User: A tryptophan sits on a strand in the binding site of my target, an endonuclease domain-containing protein from Pseudomonadota.

Target: MRRNMTDAEALMWQLLRNRRLASAKFRRQHPVGRYILDFYCDDKRLAVELDGGQHGEALVYDQTRDAWLENRGIRVLRFWNNEVLSETEAVLEVIYSALV

Starting nanobody: EVQLVESGGGLVQPGGSLRLSCAASGRISSFLSMAWYRQAPGKGRELVAGILIGGSTKYADSVKGRFTISRDNAKNTLYLQMNSLRPEDTAVYYCAADSGTGYSGVNFNEGDMDYWGQGTLVTVSS

The predicted pose of the binder on its target:
């Protein structure tokens, strides 16, 4: 079963796969409870979520989802797709800081 | 609840220097980013300088080479060193922080900042 990845998801996976960032093992599309996490590192209990919205749009993330995850010890870092593409090093800096 | 309190503003002559401080009531080491914004009379608020949790910085073109953002995690304080001040730097300066609730503010969008100080006035005049 195949799903098309956005350009931001594809770039993020290239940067995270094979323990490339801080030797952390990330998995794609990881289920937890009723939710599916875009990228998840179980060892650090860190989820990285990408959103297709843009600056100037209403806040679109699910606060209930993120609170549920945080209550279970899963940290969520959420980025706009355009920032993953245009501010890639800054995004990686934030993710790296959460891994170490 | 985090409170941010700016200090160090004042009246200074062109070419002078000031150092702004932003004291936080919580641990700044957990913020994804912190930044200084300013608002001149009759203008919108604009980014002056930002610093990410990993130490990377960004500056408005108008202040590059003159202003330096830094932070001291042990003192829970963000700083802005302002050198070679010009009359157009006259503004209320605000400290802001992104706690990581919601979208991360890696480009220092004003709307991504969760906490704001009350501001400190800097006047650059002869």
């Amino acid at each position: 079963m195949r799903r098309n990845m956005t350009d931001a998801e594809a770039l993020m996976w290239q940067l995270l796969r094979n323990r490339r960032l801080a030797s952390a093992k990330f998995r794609r599309q990881h289920p937890v409870g009723r939710y599916i996490l875009d990228f998840y590192c179980d060892d650090k209990r860190l989820a990285v979520e990408l959103d297709g919205g843009q600056h100037g749009e209403a806040l679109v993330y699910d606060q209930t989802r993120d609170a549920w995850l945080e209550n279970r010890g899963i940290r969520v870092l959420r980025f706009w797709n355009n920032e993953v593409l245009s501010e890639t090093e800054a995004v990686l800096e934030v993710i790296y800081s959460a891994l170490v | 609840e985090v409170q941010l309190v700016e200090s160090g503003g004042g009246l200074v002559q062109p070419g002078g220097s000031l150092r702004l401080s932003c004291a936080a009531s919580g641990r700044i080491s957990s913020f994804l980013s912190m930044a200084w914004y300013r608002q001149a009379p009759g203008k919108g608020r604009e980014l002056v300088a930002g610093i990410l949790i990993g130490g990377s910085t960004k500056y408005a073109d108008s202040v590059k080479g003159r202003f330096t953002i830094s932070r001291d995690n042990a003192k829970n304080t963000l700083y802005l060193q302002m050198n070679s001040l010009r009359p157009e730097d006259t503004a209320v300066y605000y400290c802001a922080a992104d706690s990581g609730t919601g979208y991360s503010g890696v480009n220092f969008n004003e709307g991504d900042m969760d906490y704001w100080g009350q501001g400190t006035l800097v006047t650059v005049s002869s």

How do they meet?

Reply: Every structure and binding outcome here is computed, and none is measured. The binder's CDR3 lies along the target strand carrying that tryptophan, W80, while CDR2 meets the helix around target E93. Numbering is sequential along each chain, not an antibody scheme. Mutations carry forward only when they beat the incumbent, the best design so far.

User: Characterise the binding outcome of N107L with D112E.

Reply: Predicted binding is severely impaired, with no reliable pose. Leucine cannot keep N107's side-chain hydrogen bond to target E83, and glutamate retains D112's negative charge, which lay near that same acid. Either could contribute.

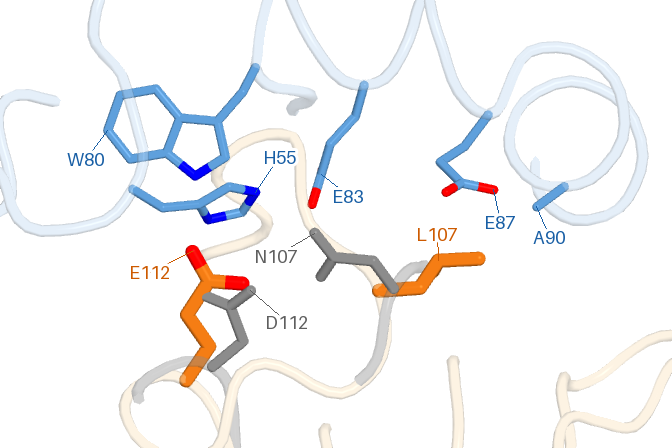
N107L and D112E laid onto the earlier pose near target W80 and E83, with old side chains gray, new ones orange and target residues blue. In every panel, a dashed line is a polar contact in that particular model; the discussion ignores those that don't recur across predictions.

User: What happens to binding if we go with G100I and S104Y?

Reply: It is predicted to get much weaker, and the placement becomes uncertain. G100 only grazes target V76, but S104 hydrogen-bonds to the backbone of target R78 and rests against F79. Tyrosine may be too bulky there.

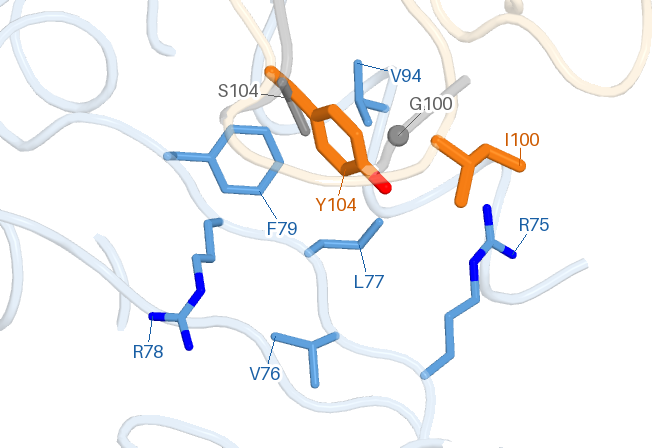
S104Y and G100I beside target V76, R78 and F79.

User: Does the L52Y, G100T variant outperform the incumbent?

Reply: No, it is predicted to underperform. Y52 keeps leucine's contact with target A90 but loses E93, and T100 merely brushes R75 and V76. Binder K58 gains a salt bridge to target E87, while I53 leaves target V94, suggesting that CDR2 shifts.

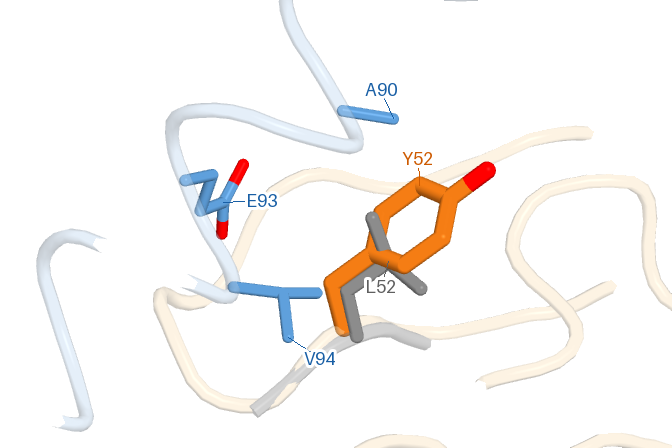
L52Y beside target A90, E93 and V94.

User: Is Y103I with N107Y harmful or helpful?

Reply: Very harmful in the prediction, which settles on no convincing pose. Y103 hydrogen-bonds to target D51 and nestles against Y61, R78 and W80. Isoleucine offers neither hydroxyl nor ring, though replacing N107, the partner of target E83, may matter too.

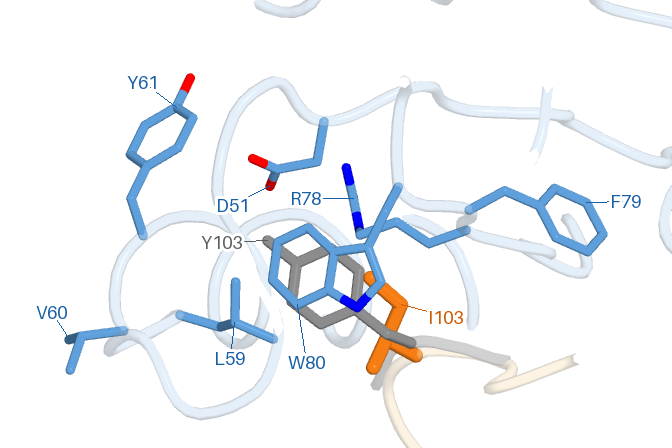
Y103I among target D51, Y61, R78 and W80.

User: Should L52T and Y103H go into affinity maturation?

Reply: No; they are expected to undermine binding. H103 still bonds to target D51 but trades Y61 for F79. T52 loses target A90 and scarcely reaches E93, and the binder's G54 and G55 lose their backbone bonds to that glutamate.

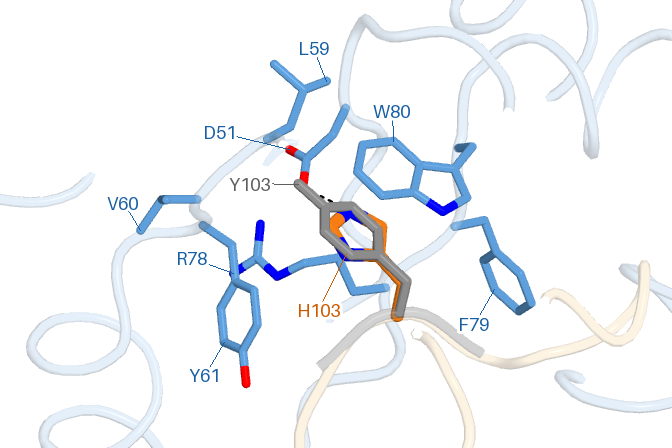
Y103H among target D51, Y61, F79 and W80.

User: Is I53V with S104A predicted to improve on the incumbent?

Reply: Yes, a predicted improvement, and it becomes the incumbent. V53 keeps the contacts with target V94 and S97. A104 retains the backbone pairing with target R78 and the packing against F79, so serine's hydroxyl looks dispensable. Binder N109 gains a hydrogen bond to target E83. Neither mutation can be credited alone.

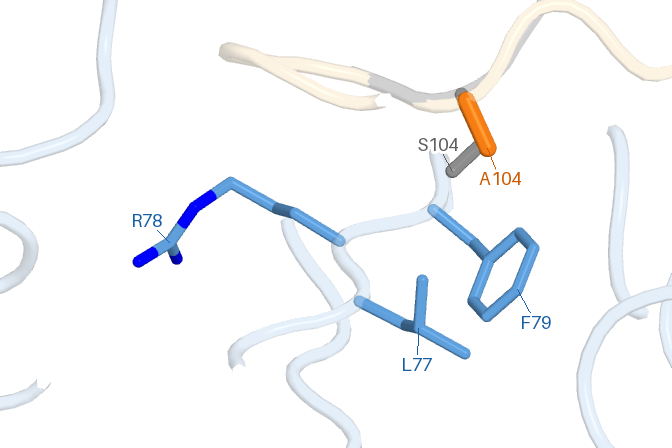
S104A beside target L77, R78 and F79.

User: Characterise the outcome of G102K with V106Y.

Reply: Modelled binding is greatly impaired, leaving no dependable pose. G102 skims target Y61 and R78, whereas V106 fits among F79, E83, A90 and V91. That largely nonpolar hollow probably lacks room for tyrosine, although the lysine may also interfere.

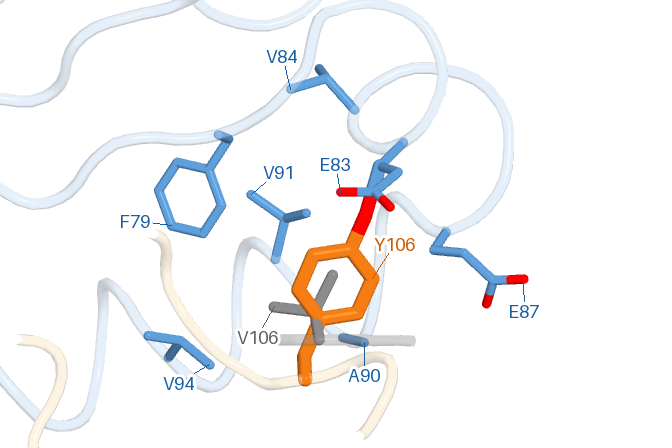
V106Y among target F79, E83, A90 and V91.

User: What happens with G102M and Y103L?

Reply: Predicted binding gets weaker. M102 now leans on target Y61, but L103 loses that contact and the hydrogen bond to D51. Binder V106 adds contacts with target E83 and E87, apparently too little to compensate.

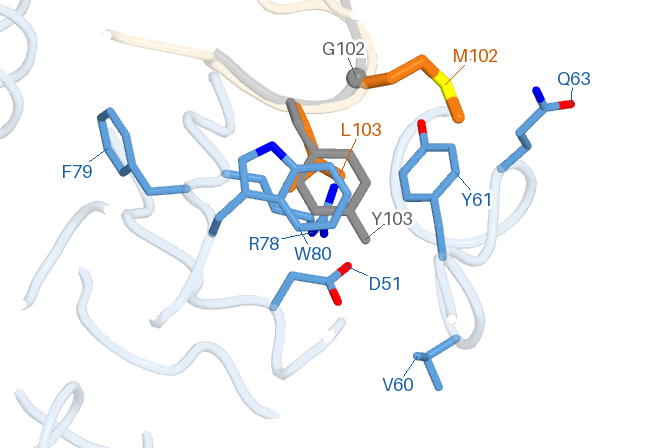
Y103L and G102M near target D51, Y61 and W80.

User: Does T101R with G111A outperform the incumbent?

Reply: Yes, it is computed to bind better, and both mutations stay. Neither position had a steady target contact, and now R101 just grazes target Y61. Binder N109 even loses its bond to target E83, so the contacts don't explain the gain.

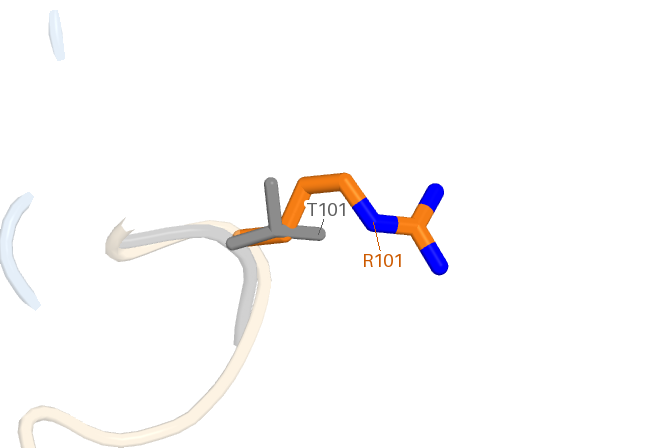
T101R, with no target residue close enough to draw.

User: Is L52F with V53Y harmful or helpful?

Reply: Harmful, by prediction. F52 trades target A90 for V94, while Y53 leaves V94 for V100 and bonds through its backbone to S97. Binder G54, G55 and S56 all lose their backbone bonds to target E93, as though the rings push the loop along the helix.

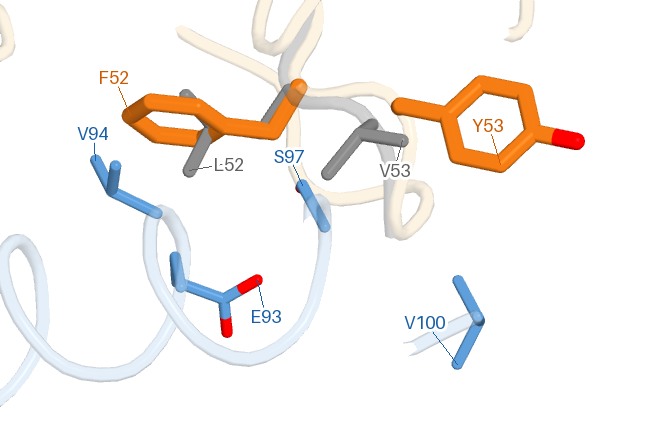
V53Y and L52F near target E93, V94, S97 and V100, with the old binder laid onto the new pose.

User: Should S56Y and V106K go into the next round?

Reply: No; they badly undermine predicted binding, and no trustworthy pose emerges. S56 holds target E93 through both backbone and hydroxyl, a geometry tyrosine is unlikely to match. Lysine would bring a charge into V106's mostly nonpolar seat.

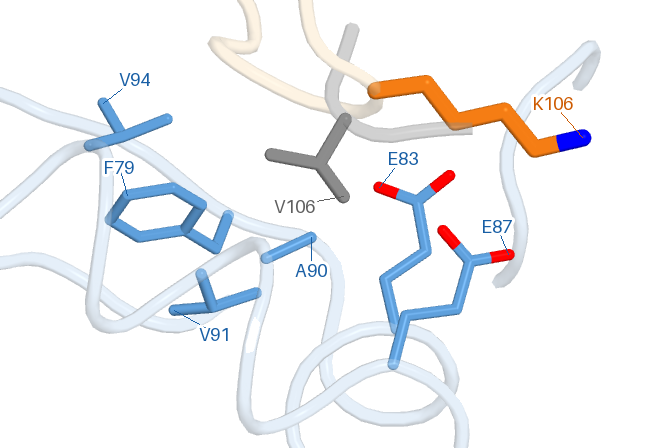
V106K among target F79, E83, A90 and V91.

User: Is D98N with E110P predicted to be an improvement?

Reply: Yes, modelled binding improves, making this the incumbent. Neither position steadily touches the target before or after, but the backbones of binder V106 and N107, and N107's side chain, gain hydrogen bonds to target E83. Shedding negative charge may suit this acidic site, or proline may steady the loop.

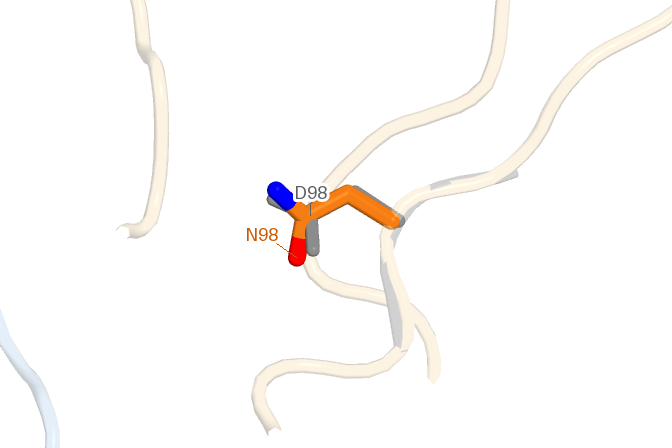
D98N, with no target residue near enough to show.

User: Characterise the outcome of G100V with A104I.

Reply: Computed binding is impaired. V100, like glycine, hardly meets target V76. I104 keeps alanine's contacts and also reaches target V94, but binder L32 loses target L77. The added bulk may crowd its neighbours.

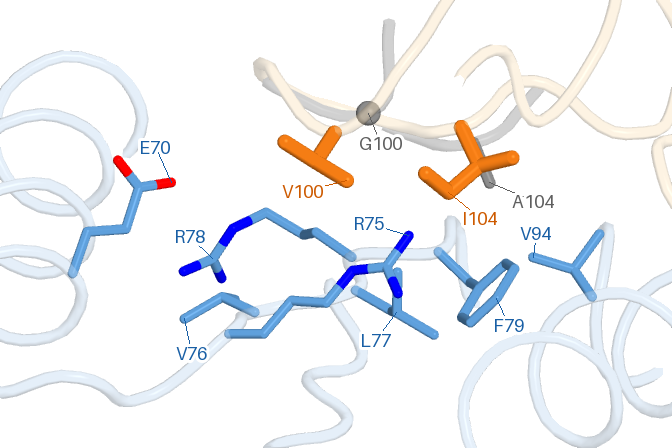
A104I and G100V near target V76, L77, F79 and V94.

User: What happens if we go with S56Y and D112Q?

Reply: Binding is predicted to get far weaker. Y56 reaches target A90 but loses the side-chain bond to E93. In the incumbent, D112 hydrogen-bonds to target H55 and W80; glutamine does neither, which may outweigh relieving the repulsion with E83. Binder N107 also loses its side-chain bond to that glutamate.

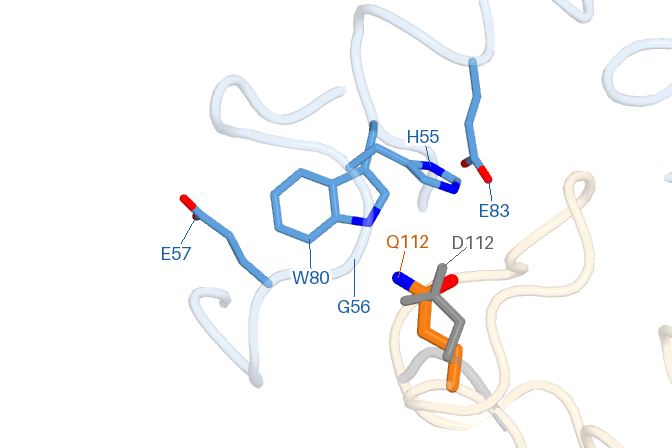
D112Q near target H55, W80 and E83.

User: Does V106I with N109D outperform the incumbent?

Reply: No, it underperforms in the prediction. I106 keeps valine's packing partners, but both it and binder N107 lose their hydrogen bonds to target E83. D109 still rests on target H55 without bonding to it, and adds negative charge at an acidic site.

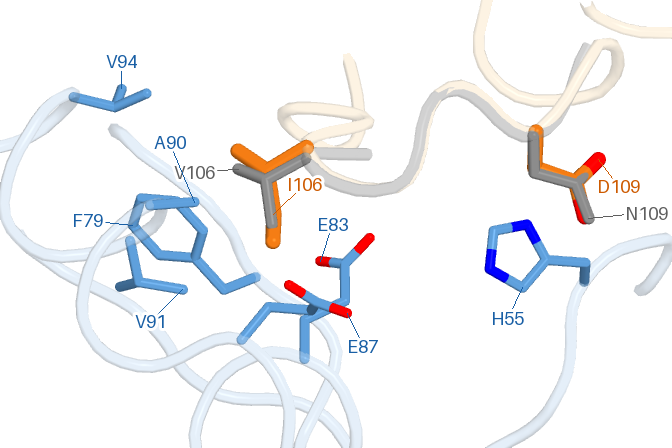
V106I and N109D near target H55, F79 and E83.

User: Is G102Q with V106E harmful or helpful?

Reply: Strongly harmful to predicted binding, with no credible placement. G102 makes little contact, while glutamate at 106 would put an acid in valine's hollow beside target E83 and E87. Repulsion is plausible, though the glutamine's share is unknown.

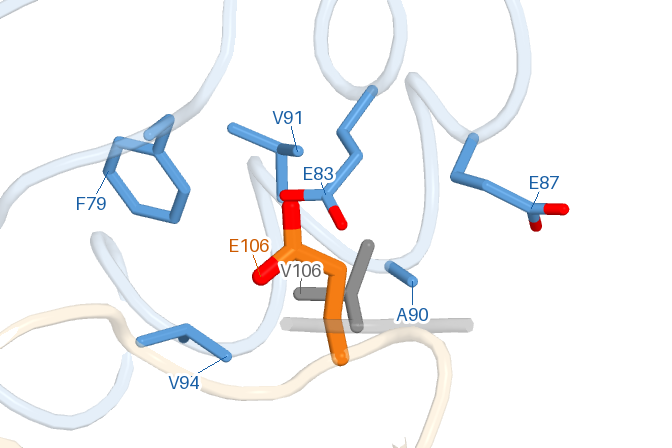
V106E among target F79, E83, E87 and V91.

User: Should S56H and N109Y go into affinity maturation?

Reply: No; they are expected to weaken binding. H56 loses serine's hydrogen bonds to target E93, and binder G55 lets go too. Y109 abandons target H55 to lie against W80 and bond to N82, an exchange that apparently fails to compensate.

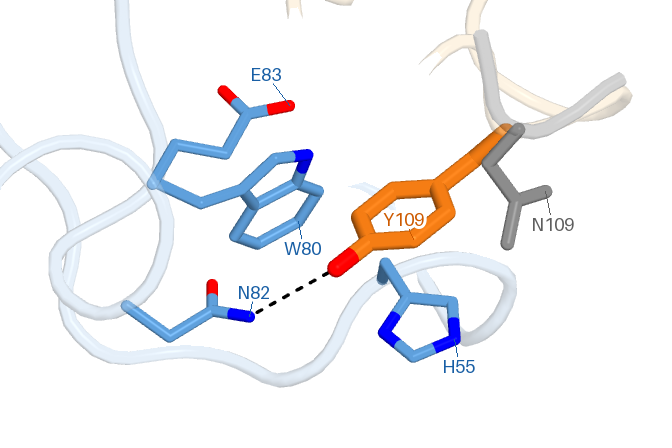
N109Y near target H55, W80 and N82.

User: Is S56H with N107H predicted to improve on the incumbent?

Reply: No, it is a predicted step backward. Both histidines keep their backbone bonds but lose the side-chain ones, to target E93 and E83 respectively. H107 adds contacts with target N82 and S86, yet binder L52 and G54 lose their hold on E93.

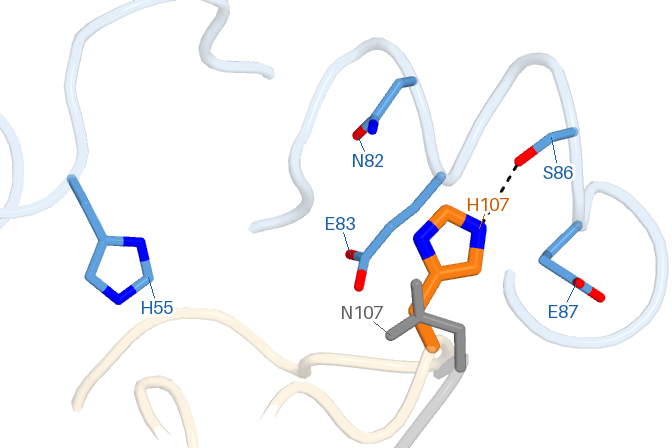
N107H near target N82, E83, S86 and E87.

User: Which design comes out best, and what does this target want?

Reply: The best carries I53V, D98N, T101R, S104A, E110P and G111A. It is predicted to bind far better than the start, with a confidently modelled interface.

Its sequence: EVQLVESGGGLVQPGGSLRLSCAASGRISSFLSMAWYRQAPGKGRELVAGILVGGSTKYADSVKGRFTISRDNAKNTLYLQMNSLRPEDTAVYYCAANSGRGYAGVNFNPADMDYWGQGTLVTVSS

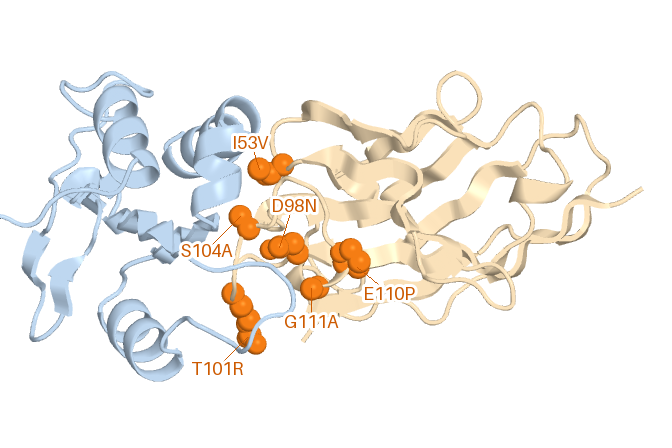
The whole final complex, with the target pale blue, the binder pale orange and side chains that differ from the start as orange spheres.

Mutations come in pairs here, so preferences at single positions are inferences. In CDR2, the predictions favor modest aliphatic side chains, L52 and V53, against the target helix, with G54, G55 and S56 hydrogen-bonding to target E93. Nearby, binder L32 covers target L77 and V94.

In CDR3, they favor tyrosine at 103 for target D51 and the surrounding aromatics, a small residue at 104 for backbone pairing with target R78, and valine at 106 beside target F79. The binder's short polar N107, N109 and D112 supply hydrogen bonds to target E83, H55 and W80.

The predicted gains come from trimming contact residues and changing CDR3 positions that scarcely meet the target. The predictions favor avoiding rings at binder positions 52, 53 and 56, bulk at 104, charge or extra size at 106, and replacements that give up the polar contacts of 103, 107, 109 and 112.